# N-acetylglutamate synthase and a small helical binder: questions and answers

What is the target? It is N-acetylglutamate synthase from Mesorhizobium, a GNAT-family enzyme; the chain used here may be one domain of it.

Target sequence: MNILPSGLAIRRAAAEDIDAMLTIGERADRLFAEHGFPQIAALPPTPRSEFHRFVTDNDAWLALWHDVPAGFAVAGQAAGEYWLKEIAVDPARGRRGVGGALLSTVIDHARAGGASRVFLSTFLDVPFNRPFYERRGFTVIEPESASAGLREQFMREVPPGVDPATRTLMVWHS

What is the starting design? It is a minibinder of 64 residues, built mostly of helices.

Starting binder sequence: MTKEEMVAEILERLKGEEGVTEGFLRFVEHRMLEFLDTADVEEYYAMSPEEIIAAIEEVMAENQ

The two are predicted to dock like this:
């Protein structure tokens, strides 16, 4: 059951949404890379064609705040499991429940599709990333207890220039 | 009161809270000055420090 705050809507992303999604991601990256935590490095802009493939090869959702794009999530299969691969919220639209609603949408979709788990990777030592996911039922997985396939996917998701030791895997169980 | 003055006061209130790092304060400052308008900052200004921290936690965690 998805009860959303008044003014917030979530729908599947379409090709016409790609430029808005890229803009949201670039704005979020600027906030975190320029003034965020030392372990976050500035990333080059994702080419539009590469992002388009990323969105079309996966499940994607757009959040709208009063009909204006406010955030997005991309999720899909990797290493035999379902993953939240990217979630981004426009820095101007935070605090409106956008991120939490997007995460709930991904989890609901995964469950409806028969997945028993949802995985993600995030920064271990950024003070508030883990609490956001932990409040929503995610738990940390020790790298040593993860399968080789999960560790490989985890390593693929480490941003260029980032020390893998600063990141962790998390899992939600149905 | 100007947006800049409100932001400065918000940052001072947050400095007294347990667990608040310099990185957290820089994130809050950058977001409020660069991305939010005065009305948005006024919403935060009216909150308790605990409420502000909870709201910012969601913002910080929403991107990866």
């Amino acid at each position: 059951m998805n009860i959303l705050p008044s003014g917030l809507a979530i729908r599947r992303a379409a090709a016409e949404d790609i430029d808005a999604m890229l803009t949201i991601g670039e704005r979020a990256d600027r906030l975190f890379a320029e003034h965020g935590f030392p372990q976050i490095a500035a990333l080059p802009p994702t080419p539009r064609s590469e992002f388009h493939r990323f969105v079309t090869d996966n499940d994607a959702w757009l959040a709208l705040w009063h009909d204006v794009p406010a955030g997005f999530a991309v999720a899909g299969q990797a290493a035999g499991e379902y993953w939240l691969k990217e979630i981004a919220v426009d820095p101007a639209r935070g605090r409106r429940g956008v991120g939490g609603a997007l995460l709930s949408t991904v989890i609901d979709h995964a469950r409806a599709g028969g997945a028993s788990r949802v995985f993600l990777s995030t920064f271990l030592d950024v003070p508030f990333n883990r609490p956001f996911y932990e409040r929503r039922g995610f738990t940390v997985i020790e790298p040593e207890s993860a399968s080789a396939g999960l560790r490989e996917q985890f390593m693929r998701e480490v941003p260029p220039g980032v020390d893998p030791a600063t990141r962790t895997l998390m899992v939600w169980h149905s | 009161m100007t947006k800049e003055e409100m932001v400065a006061e918000i940052l001072e209130r947050l400095k007294g809270e347990e667990g608040v790092t310099e990185g957290f304060l820089r994130f809050v400052e950058h977001r409020m000055l660069e991305f939010l308008d005065t009305a948005d900052v006024e919403e935060y200004y009216a909150m308790s420090p605990e409420e502000i921290i909870a709201a910012i936690e969601e913002v910080m965690a929403e991107n990866q």

How does it sit? Helix 2 of the binder lies along the target's L31, F32 and H35, with F35 also reaching R27 and P91. Acids D40 and E43 on helix 3 face the target's R95 and R96. Helix 4 runs past F37, G99, F128, F132 and R135, and Q64 at the tail meets T122 and Y133.

How are outcomes known? Both the structures and the binding results are computed from models of the two chains together; nothing here is measured. Each trial is compared with the running best, and its substitutions are kept only if the predicted binding improves.

## Trial 1: F35L + E57Y + E58Y

Could F35L + E57Y + E58Y give the binder a tighter hold on the target? F35, on helix 2, packs against target R27, L31 and P91. On helix 4, E57 touches F128 and forms a salt bridge with R135, while E58 lies lightly near F132 and R136.

Result: No, a much looser hold is predicted, and the starting design remains the running best. The new side chains have no reliable modelled position. A likely factor is charge: with both glutamates gone, no acid is left beside the target's arginines at this spot. The three changes can't be separated.

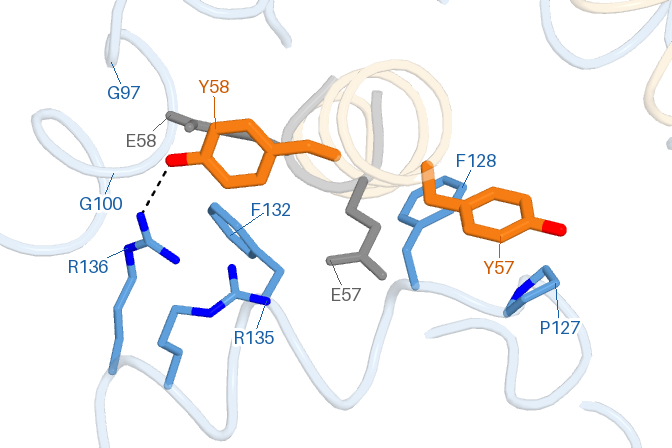
Close-up of E58Y and E57Y, with old side chains gray, new ones orange and target residues blue, among them F128, F132, R135 and R136. Throughout, dashed lines are the polar contacts of just the one model drawn; the text goes by what most predictions agree on, which may be fewer bonds.

## Trial 2: I53V + A55S + E62L

Which better describes the I53V + A55S + E62L variant: a stronger binder than the running best, or a weaker one? All three positions are on helix 4. I53 makes only slight contact with target F128, A55 packs against R95, and E62 rests on G99.

Result: A weaker one, by prediction, so the running best is unchanged. The model doesn't place the new side chains with confidence, and the contacts offer no explanation.

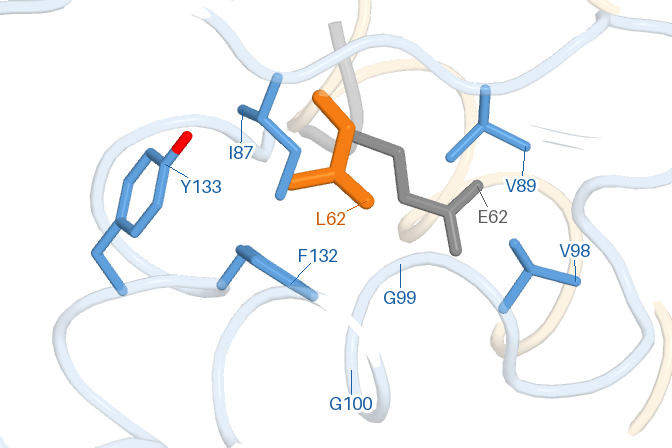
Close-up of E62L near target residues V98, G99, G100, F132 and Y133.

## Trial 3: L36F + M60Y + Q64E

Would L36F + M60Y + Q64E strengthen how the binder grips the target? L36, in a loop, packs on target A92. M60, on helix 4, sits against F37 and F128. Q64 hydrogen-bonds to T122 and packs on Y133.

Result: No, the grip is predicted to weaken greatly, and the three substitutions are dropped. Their positions are too uncertain to read new contacts. Size may matter, since phenylalanine and tyrosine are bulkier than the leucine and methionine they replace, but no single change can be blamed.

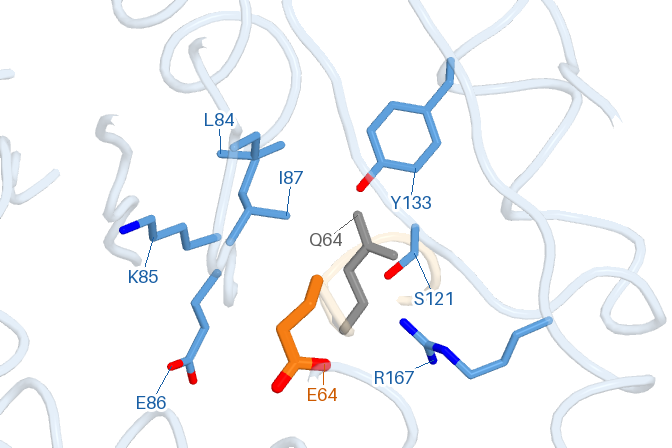
Close-up of Q64E near target residues K85, E86, S121, Y133 and R167.

## Trial 4: R31K + L36F + Q64S

Could R31K + L36F + Q64S give a tighter hold? R31, on helix 2, packs on target L31 and its side chain hydrogen-bonds to the backbone of P91. L36 again covers A92, and Q64 again meets T122 and Y133.

Result: No, a looser hold is predicted, and the running best stands. No trustworthy placement of the new residues is available. Serine is much shorter than glutamine, so it may fail to reach what Q64 reached; the other two changes could contribute as well.

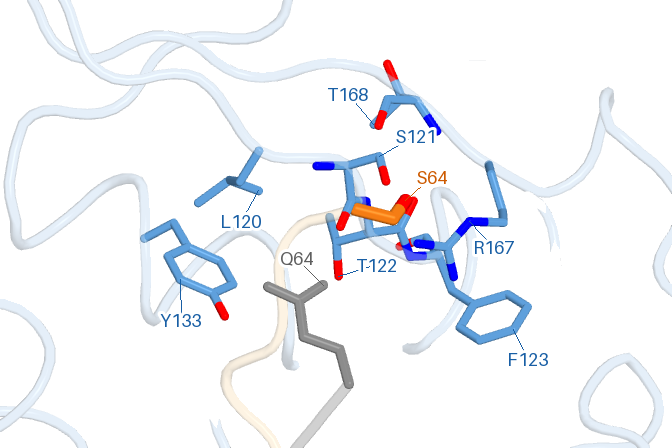
Close-up of Q64S, with the variant laid onto the earlier design's pose, near target residues S121, T122, F123 and Y133.

## Trial 5: F24N + F27Y + L36F

Which better describes the F24N + F27Y + L36F variant: stronger than the running best, or weaker? F24 and F27 are on helix 2, the first packing on target F128 and the second on L31 and F32. L36 covers A92.

Result: Weaker, according to the prediction, and nothing is carried forward. The modelled contacts are too uncertain to compare. One plausible cost is at position 24, where a polar amide replaces a greasy ring facing F128, though the trial doesn't isolate it.

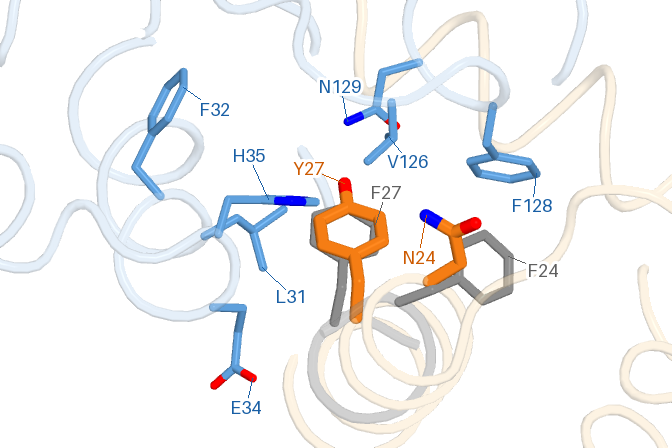
Close-up of F27Y and F24N near target residues L31, F32, H35 and F128.

## Trial 6: H30G + F35Y

Would H30G + F35Y strengthen the grip? Both positions are on helix 2. H30 packs on target L31 and H35, while F35 packs on R27, L31 and P91.

Result: Yes, stronger binding is predicted, and both substitutions enter the running best. G30 keeps only a trace of the histidine's contact. Y35 holds everything F35 touched and adds A92. Nearby, binder R31 now packs on P91, and binder E34 hydrogen-bonds to target H35 despite lying close to the like-charged target E34. Tyrosine probably suits position 35 because it keeps the aromatic ring and adds a polar hydroxyl, but H30G may share the credit.

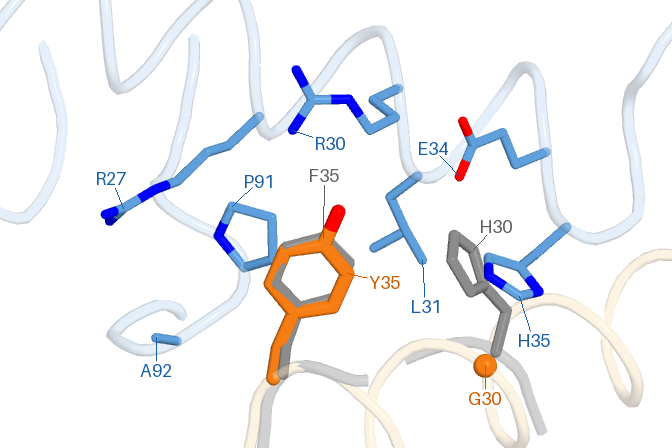
Close-up of F35Y and H30G near target residues R27, L31, H35, P91 and A92.

## Trial 7: Y35F + D40E + N63Q

Could Y35F + D40E + N63Q give a tighter hold? Y35 packs on target R27, L31, P91 and A92. D40, on helix 3, forms a salt bridge with R95. N63, on helix 4, uses its side chain to hydrogen-bond to the backbone of L84 and I87, and its own backbone bonds to R167.

Result: No, a looser hold is predicted, so Y35, D40 and N63 stay. F35 loses R27 and A92. E40 keeps its salt bridge. Q63 still bonds to L84 but reaches I87 only backbone to backbone, and the R167 bond is gone. The lost hydroxyl at 35 may contribute, alongside the poorer fit at 63.

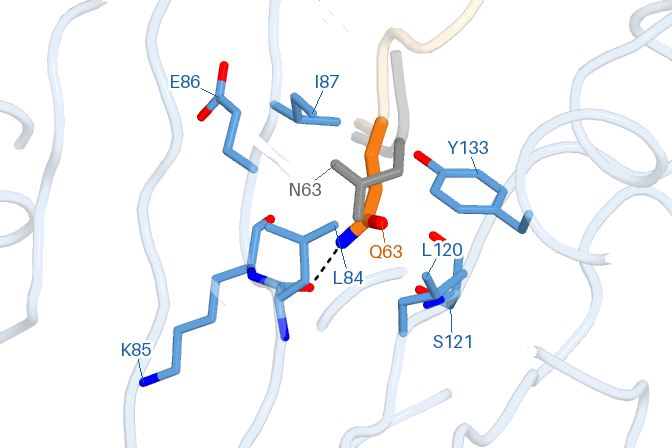
Close-up of N63Q near target residues L84, I87, S121 and Y133.

## Trial 8: A8E + A61G

Which better describes the A8E + A61G variant: a stronger binder or a weaker one? A8, on helix 1, has no lasting contact with the target. A61, on helix 4, packs on target F132.

Result: Neither; it is predicted to bind equivalently, and the running best is kept. E8 still touches nothing steadily, and G61 only grazes F132. The pose shifts: D40 pairs with R96, and M47 and A55 pack on R95, while R31 loses P91 and G94 and Y35 loses A92. These gains and losses may roughly cancel.

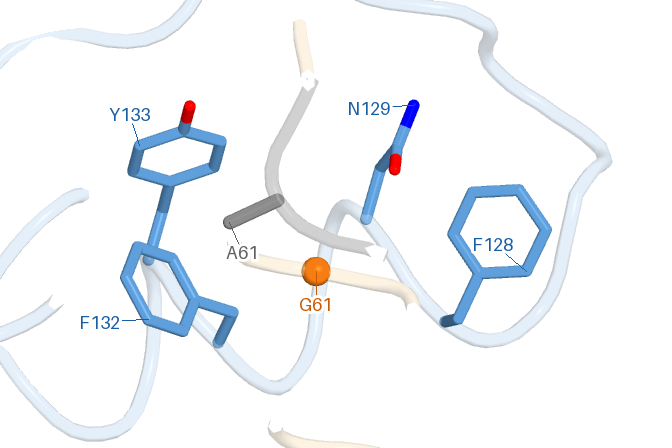
Close-up of A61G near target residues F128, N129, F132 and Y133.

## Trial 9: R26T + Y35N + N63S

Would R26T + Y35N + N63S strengthen the grip? R26, on helix 2, packs on target G36. Y35 lies across R27, L31, P91 and A92, and N63 bonds to the backbone of L84 and I87.

Result: No, the predicted grip is weaker, and the running best holds its place. T26 touches H35 and G36. N35 keeps P91 and A92 but loses R27 and L31. S63 bonds to the backbone of L84 and S121 instead. A small amide can't replace tyrosine's broad ring, which is a likely part of the loss, though not a proven one.

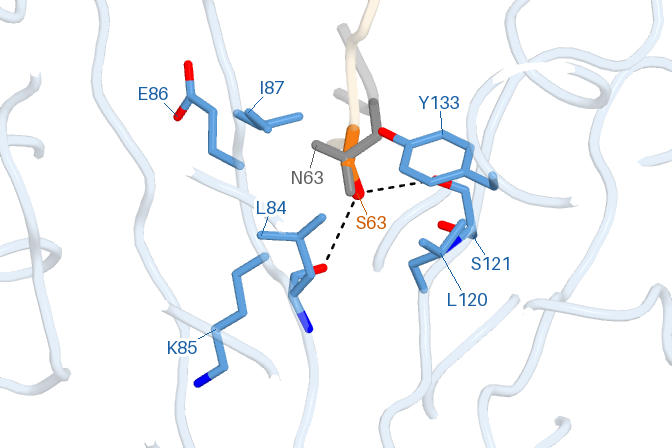
Close-up of N63S near target residues L84, I87, S121 and Y133.

## Trial 10: G23Q + I53M + Q64F

Could G23Q + I53M + Q64F give a tighter hold? G23, at helix 2, has slight contact with target H35, G36 and F37. I53 packs on F128, and Q64 only brushes F123 and R167.

Result: No, the hold is predicted to stay similar, so none of the three is adopted. Q23 hydrogen-bonds to the backbone of G36 and packs on F37. F64 settles among D29, F32, I40 and F123. Against that, M53 loses F128, N63 no longer packs on L84, and binder E62 comes near the like-charged E86. The new greasy contacts may be offset by these costs.

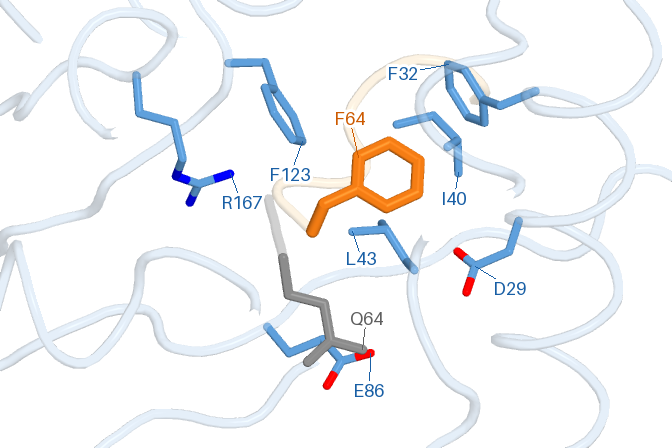
Close-up of Q64F near target residues D29, F32, I40, F123 and R167.

## Trial 11: F27H + E57Q + A61G

Which better describes the F27H + E57Q + A61G variant: stronger than the running best, or weaker? F27 packs on target L31, F32 and F37. E57 packs on F128 and F132 and pairs with R135. A61 packs on F132.

Result: A stronger binder, by prediction, and all three substitutions are carried forward. H27 keeps the same three contacts, while Q57 and G61 touch the target only lightly. The pose shifts, and binder E58 now forms the salt bridge with R135, D40 pairs with R96, and Y35 hydrogen-bonds to the backbone of R27. F24 and R31 give up some contacts. E58 taking over the charge pairing may explain why losing the acid at 57 is tolerated.

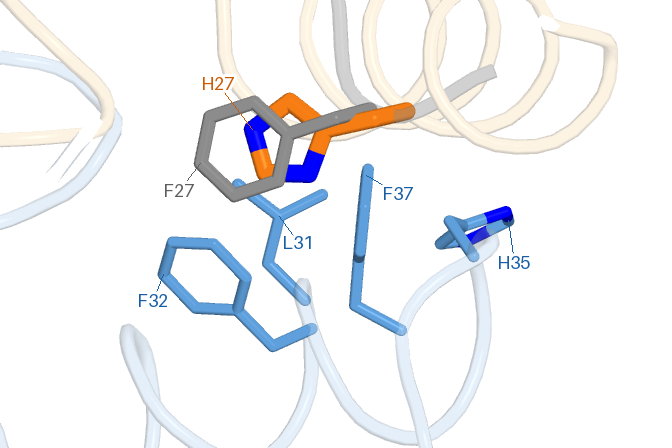
Close-up of F27H near target residues L31, F32, H35 and F37.

## Trial 12: G23Q + R26F + I52V

Would G23Q + R26F + I52V strengthen the grip? G23 and R26 only skim the target's H35 and G36, and I52, on helix 4, has no steady contact.

Result: No, the grip is predicted to weaken greatly, and the running best is retained. Q23 bonds to the backbone of G36, and F26 packs on H35 and G36, so the local contacts actually grow. Elsewhere the pose shifts and E58 loses both F132 and its salt bridge with R135. That lost charge pairing is a reasonable suspect.

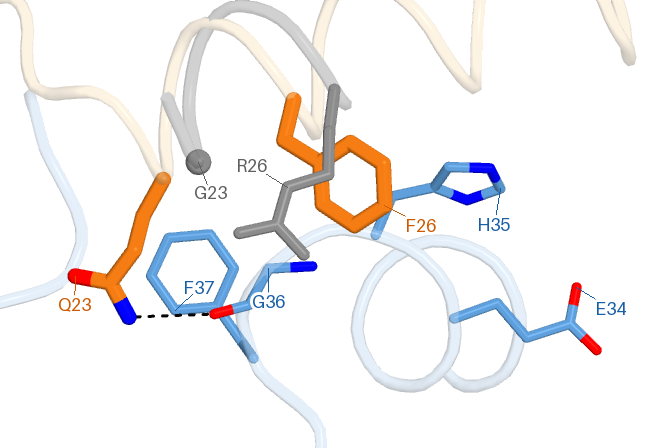
Close-up of G23Q and R26F near target residues E34, H35, G36 and F37.

## Trial 13: G23Q + R26F

Could G23Q + R26F, now without I52V, give a tighter hold? The old residues are the same: G23 and R26, both lightly placed near target H35 and G36.

Result: No, a much looser hold is predicted again, so I52V isn't needed for the drop. Q23 and F26 gain local contacts as before, but the salt bridges from D40 to R96 and from E58 to R135 disappear, as does Y35's bond to R27. Lost charge pairing again fits the outcome. The running best doesn't change.

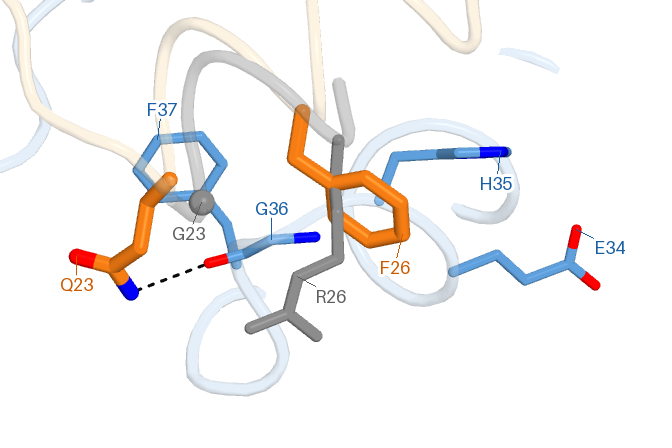
Close-up of G23Q and R26F without I52V, near target residues E34, H35, G36 and F37.

## Trial 14: H27M + Y35P + M60S

Which better describes the H27M + Y35P + M60S variant: a stronger binder or a weaker one? H27 packs on target L31, F32 and F37. Y35 covers R27, L31 and P91, and M60 sits on F32, F37 and F128.

Result: A far weaker one, by prediction, and the substitutions are discarded. No new contacts can be read with confidence. Proline tends to disrupt helices, and position 35 lies in helix 2, so Y35P is a likely contributor among three changes.

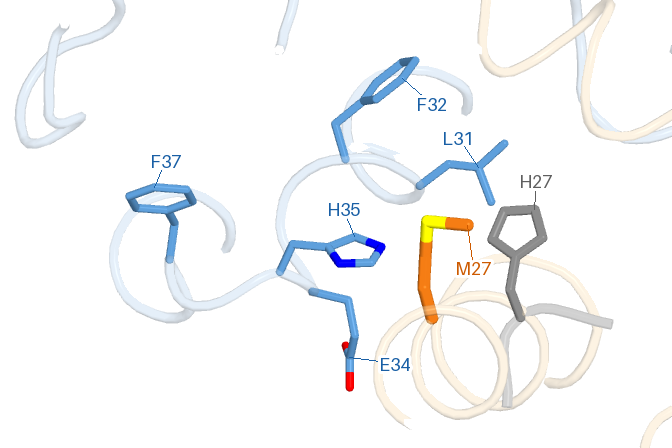
Close-up of H27M near target residues L31, F32, H35 and F37.

## Trial 15: R26F + A39E

Would R26F + A39E strengthen the grip? R26 grazes target H35 and G36, and A39, on helix 3, has no steady contact.

Result: No, binding is predicted to be much weaker, and R26 and A39 remain. F26 packs on H35 and G36, and E39 touches nothing steadily. L36 loses A92, V59 loses R95, and N63 loses a backbone bond to N129. The local gain at 26 doesn't account for the drop; the cause may lie in these more distant losses.

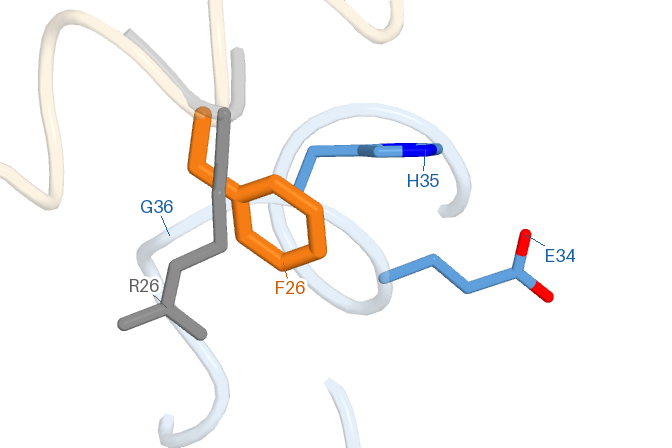
Close-up of R26F near target residues E34, H35 and G36.

## Trial 16: G23D + H27Y + V59L

Could G23D + H27Y + V59L give a tighter hold? G23 barely meets target G36 and F37, H27 packs on L31, F32 and F37, and V59, on helix 4, packs on G94 and R95.

Result: Yes, a tighter hold is predicted, and all three become part of the running best. D23 packs on G36 and F37, Y27 keeps the histidine's contacts, and L59 moves onto V89 and P91. Y35 also bonds to the backbone of L31, although N63 and Q64 lose some hydrogen bonds. Leucine's larger greasy side chain probably suits V89 and P91, but the credit is shared.

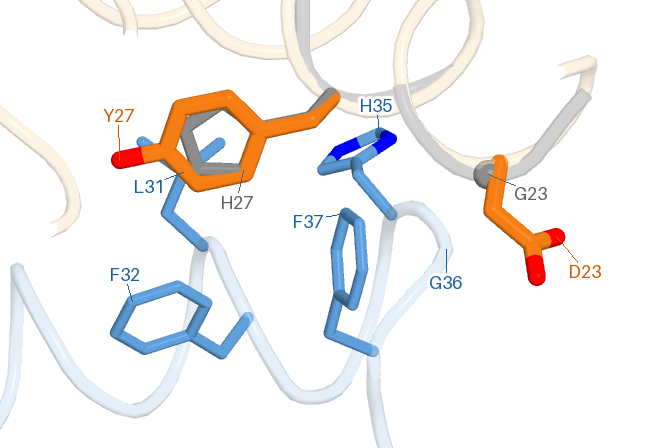
Close-up of H27Y and G23D near target residues L31, F32, G36 and F37.

## Trial 17: D23Q + R26F + L59V

Which better describes the D23Q + R26F + L59V variant: stronger than the running best, or weaker? D23 packs on target G36 and F37, R26 on G36, and L59 on V89 and P91.

Result: Far weaker, by prediction, so the running best stays. Q23 bonds to the backbone of G36, F26 packs on H35, and V59 falls back to G94. Y35 loses its bond to L31. The smaller valine gives up greasy contact, which may be part of the cost.

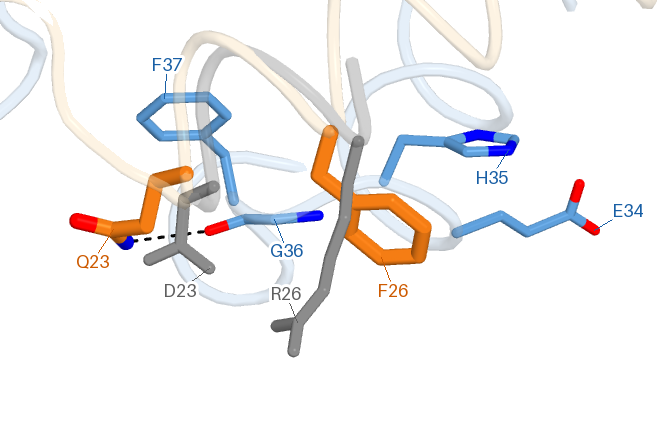
Close-up of D23Q and R26F near target residues E34, H35, G36 and F37.

## Trial 18: E22P + Y27H + L59V

Would E22P + Y27H + L59V strengthen the grip? E22, on helix 2, has no steady contact. Y27 packs on target L31, F32 and F37, and L59 on V89 and P91.

Result: No, the grip is predicted to weaken greatly, and the running best is kept. H27 holds the same contacts as Y27, V59 returns to G94, and N63 loses A28 and F32. Proline within helix 2 may disturb the helix even without touching the target, though L59V could also contribute.

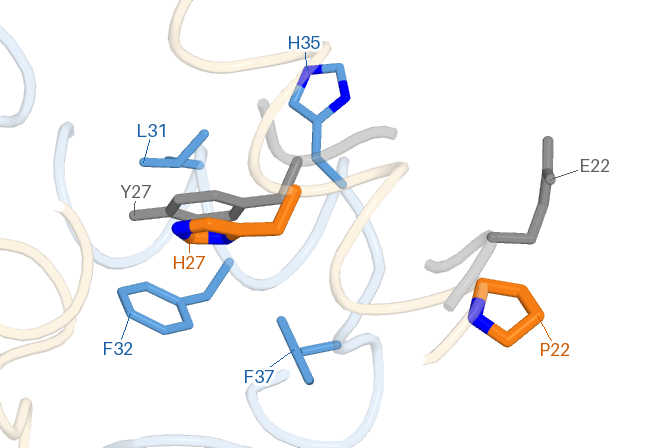
Close-up of Y27H and E22P near target residues L31, F32, H35 and F37.

## Which design is the overall best?

It is the running best from G23D + H27Y + V59L, which also carries H30G, F35Y, E57Q and A61G. It is predicted to bind far better than the starting design. Whether it binds in reality is unknown.

Final binder sequence: MTKEEMVAEILERLKGEEGVTEDFLRYVEGRMLEYLDTADVEEYYAMSPEEIIAAIQELMGENQ

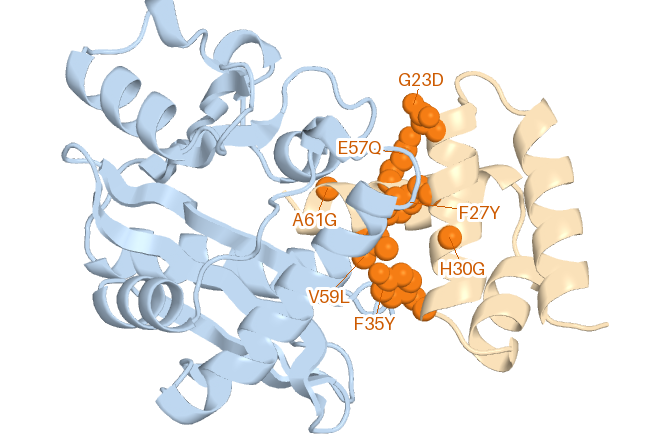
The whole final complex, with the target pale blue, the binder pale orange and the side chains that differ from the start as orange spheres.

## What does this target want from a binder?

On helix 2, the predictions favor an aromatic ring at position 27, against target L31, F32 and F37; which ring is best depends on its companions. They favor tyrosine at 35, since every trial that replaces it comes out weaker, always with other changes present. Arginine is best left at 26: R26F appears only in much weaker variants, although its local contacts look good. Proline in this helix is best avoided.

Around target R95 and R96, acids suit positions 40 and 43. Near R135 and R136, an acid at 58 looks valuable, while 57 can apparently be neutral if 58 keeps its charge.

Greasy side chains suit 36, 59 and 60. Leucine is favored at 59, facing V89 and P91, and at 36, where every trial with phenylalanine is weaker. Methionine at 60 fits F32, F37 and F128, and both trials replacing it fall far. Asparagine at 63 also looks worth keeping, as glutamine and serine appear only in weaker variants.

The broader lesson is that added local contact is not enough. A substitution can touch more of the target and still be predicted to bind worse when the rest of the interface suffers.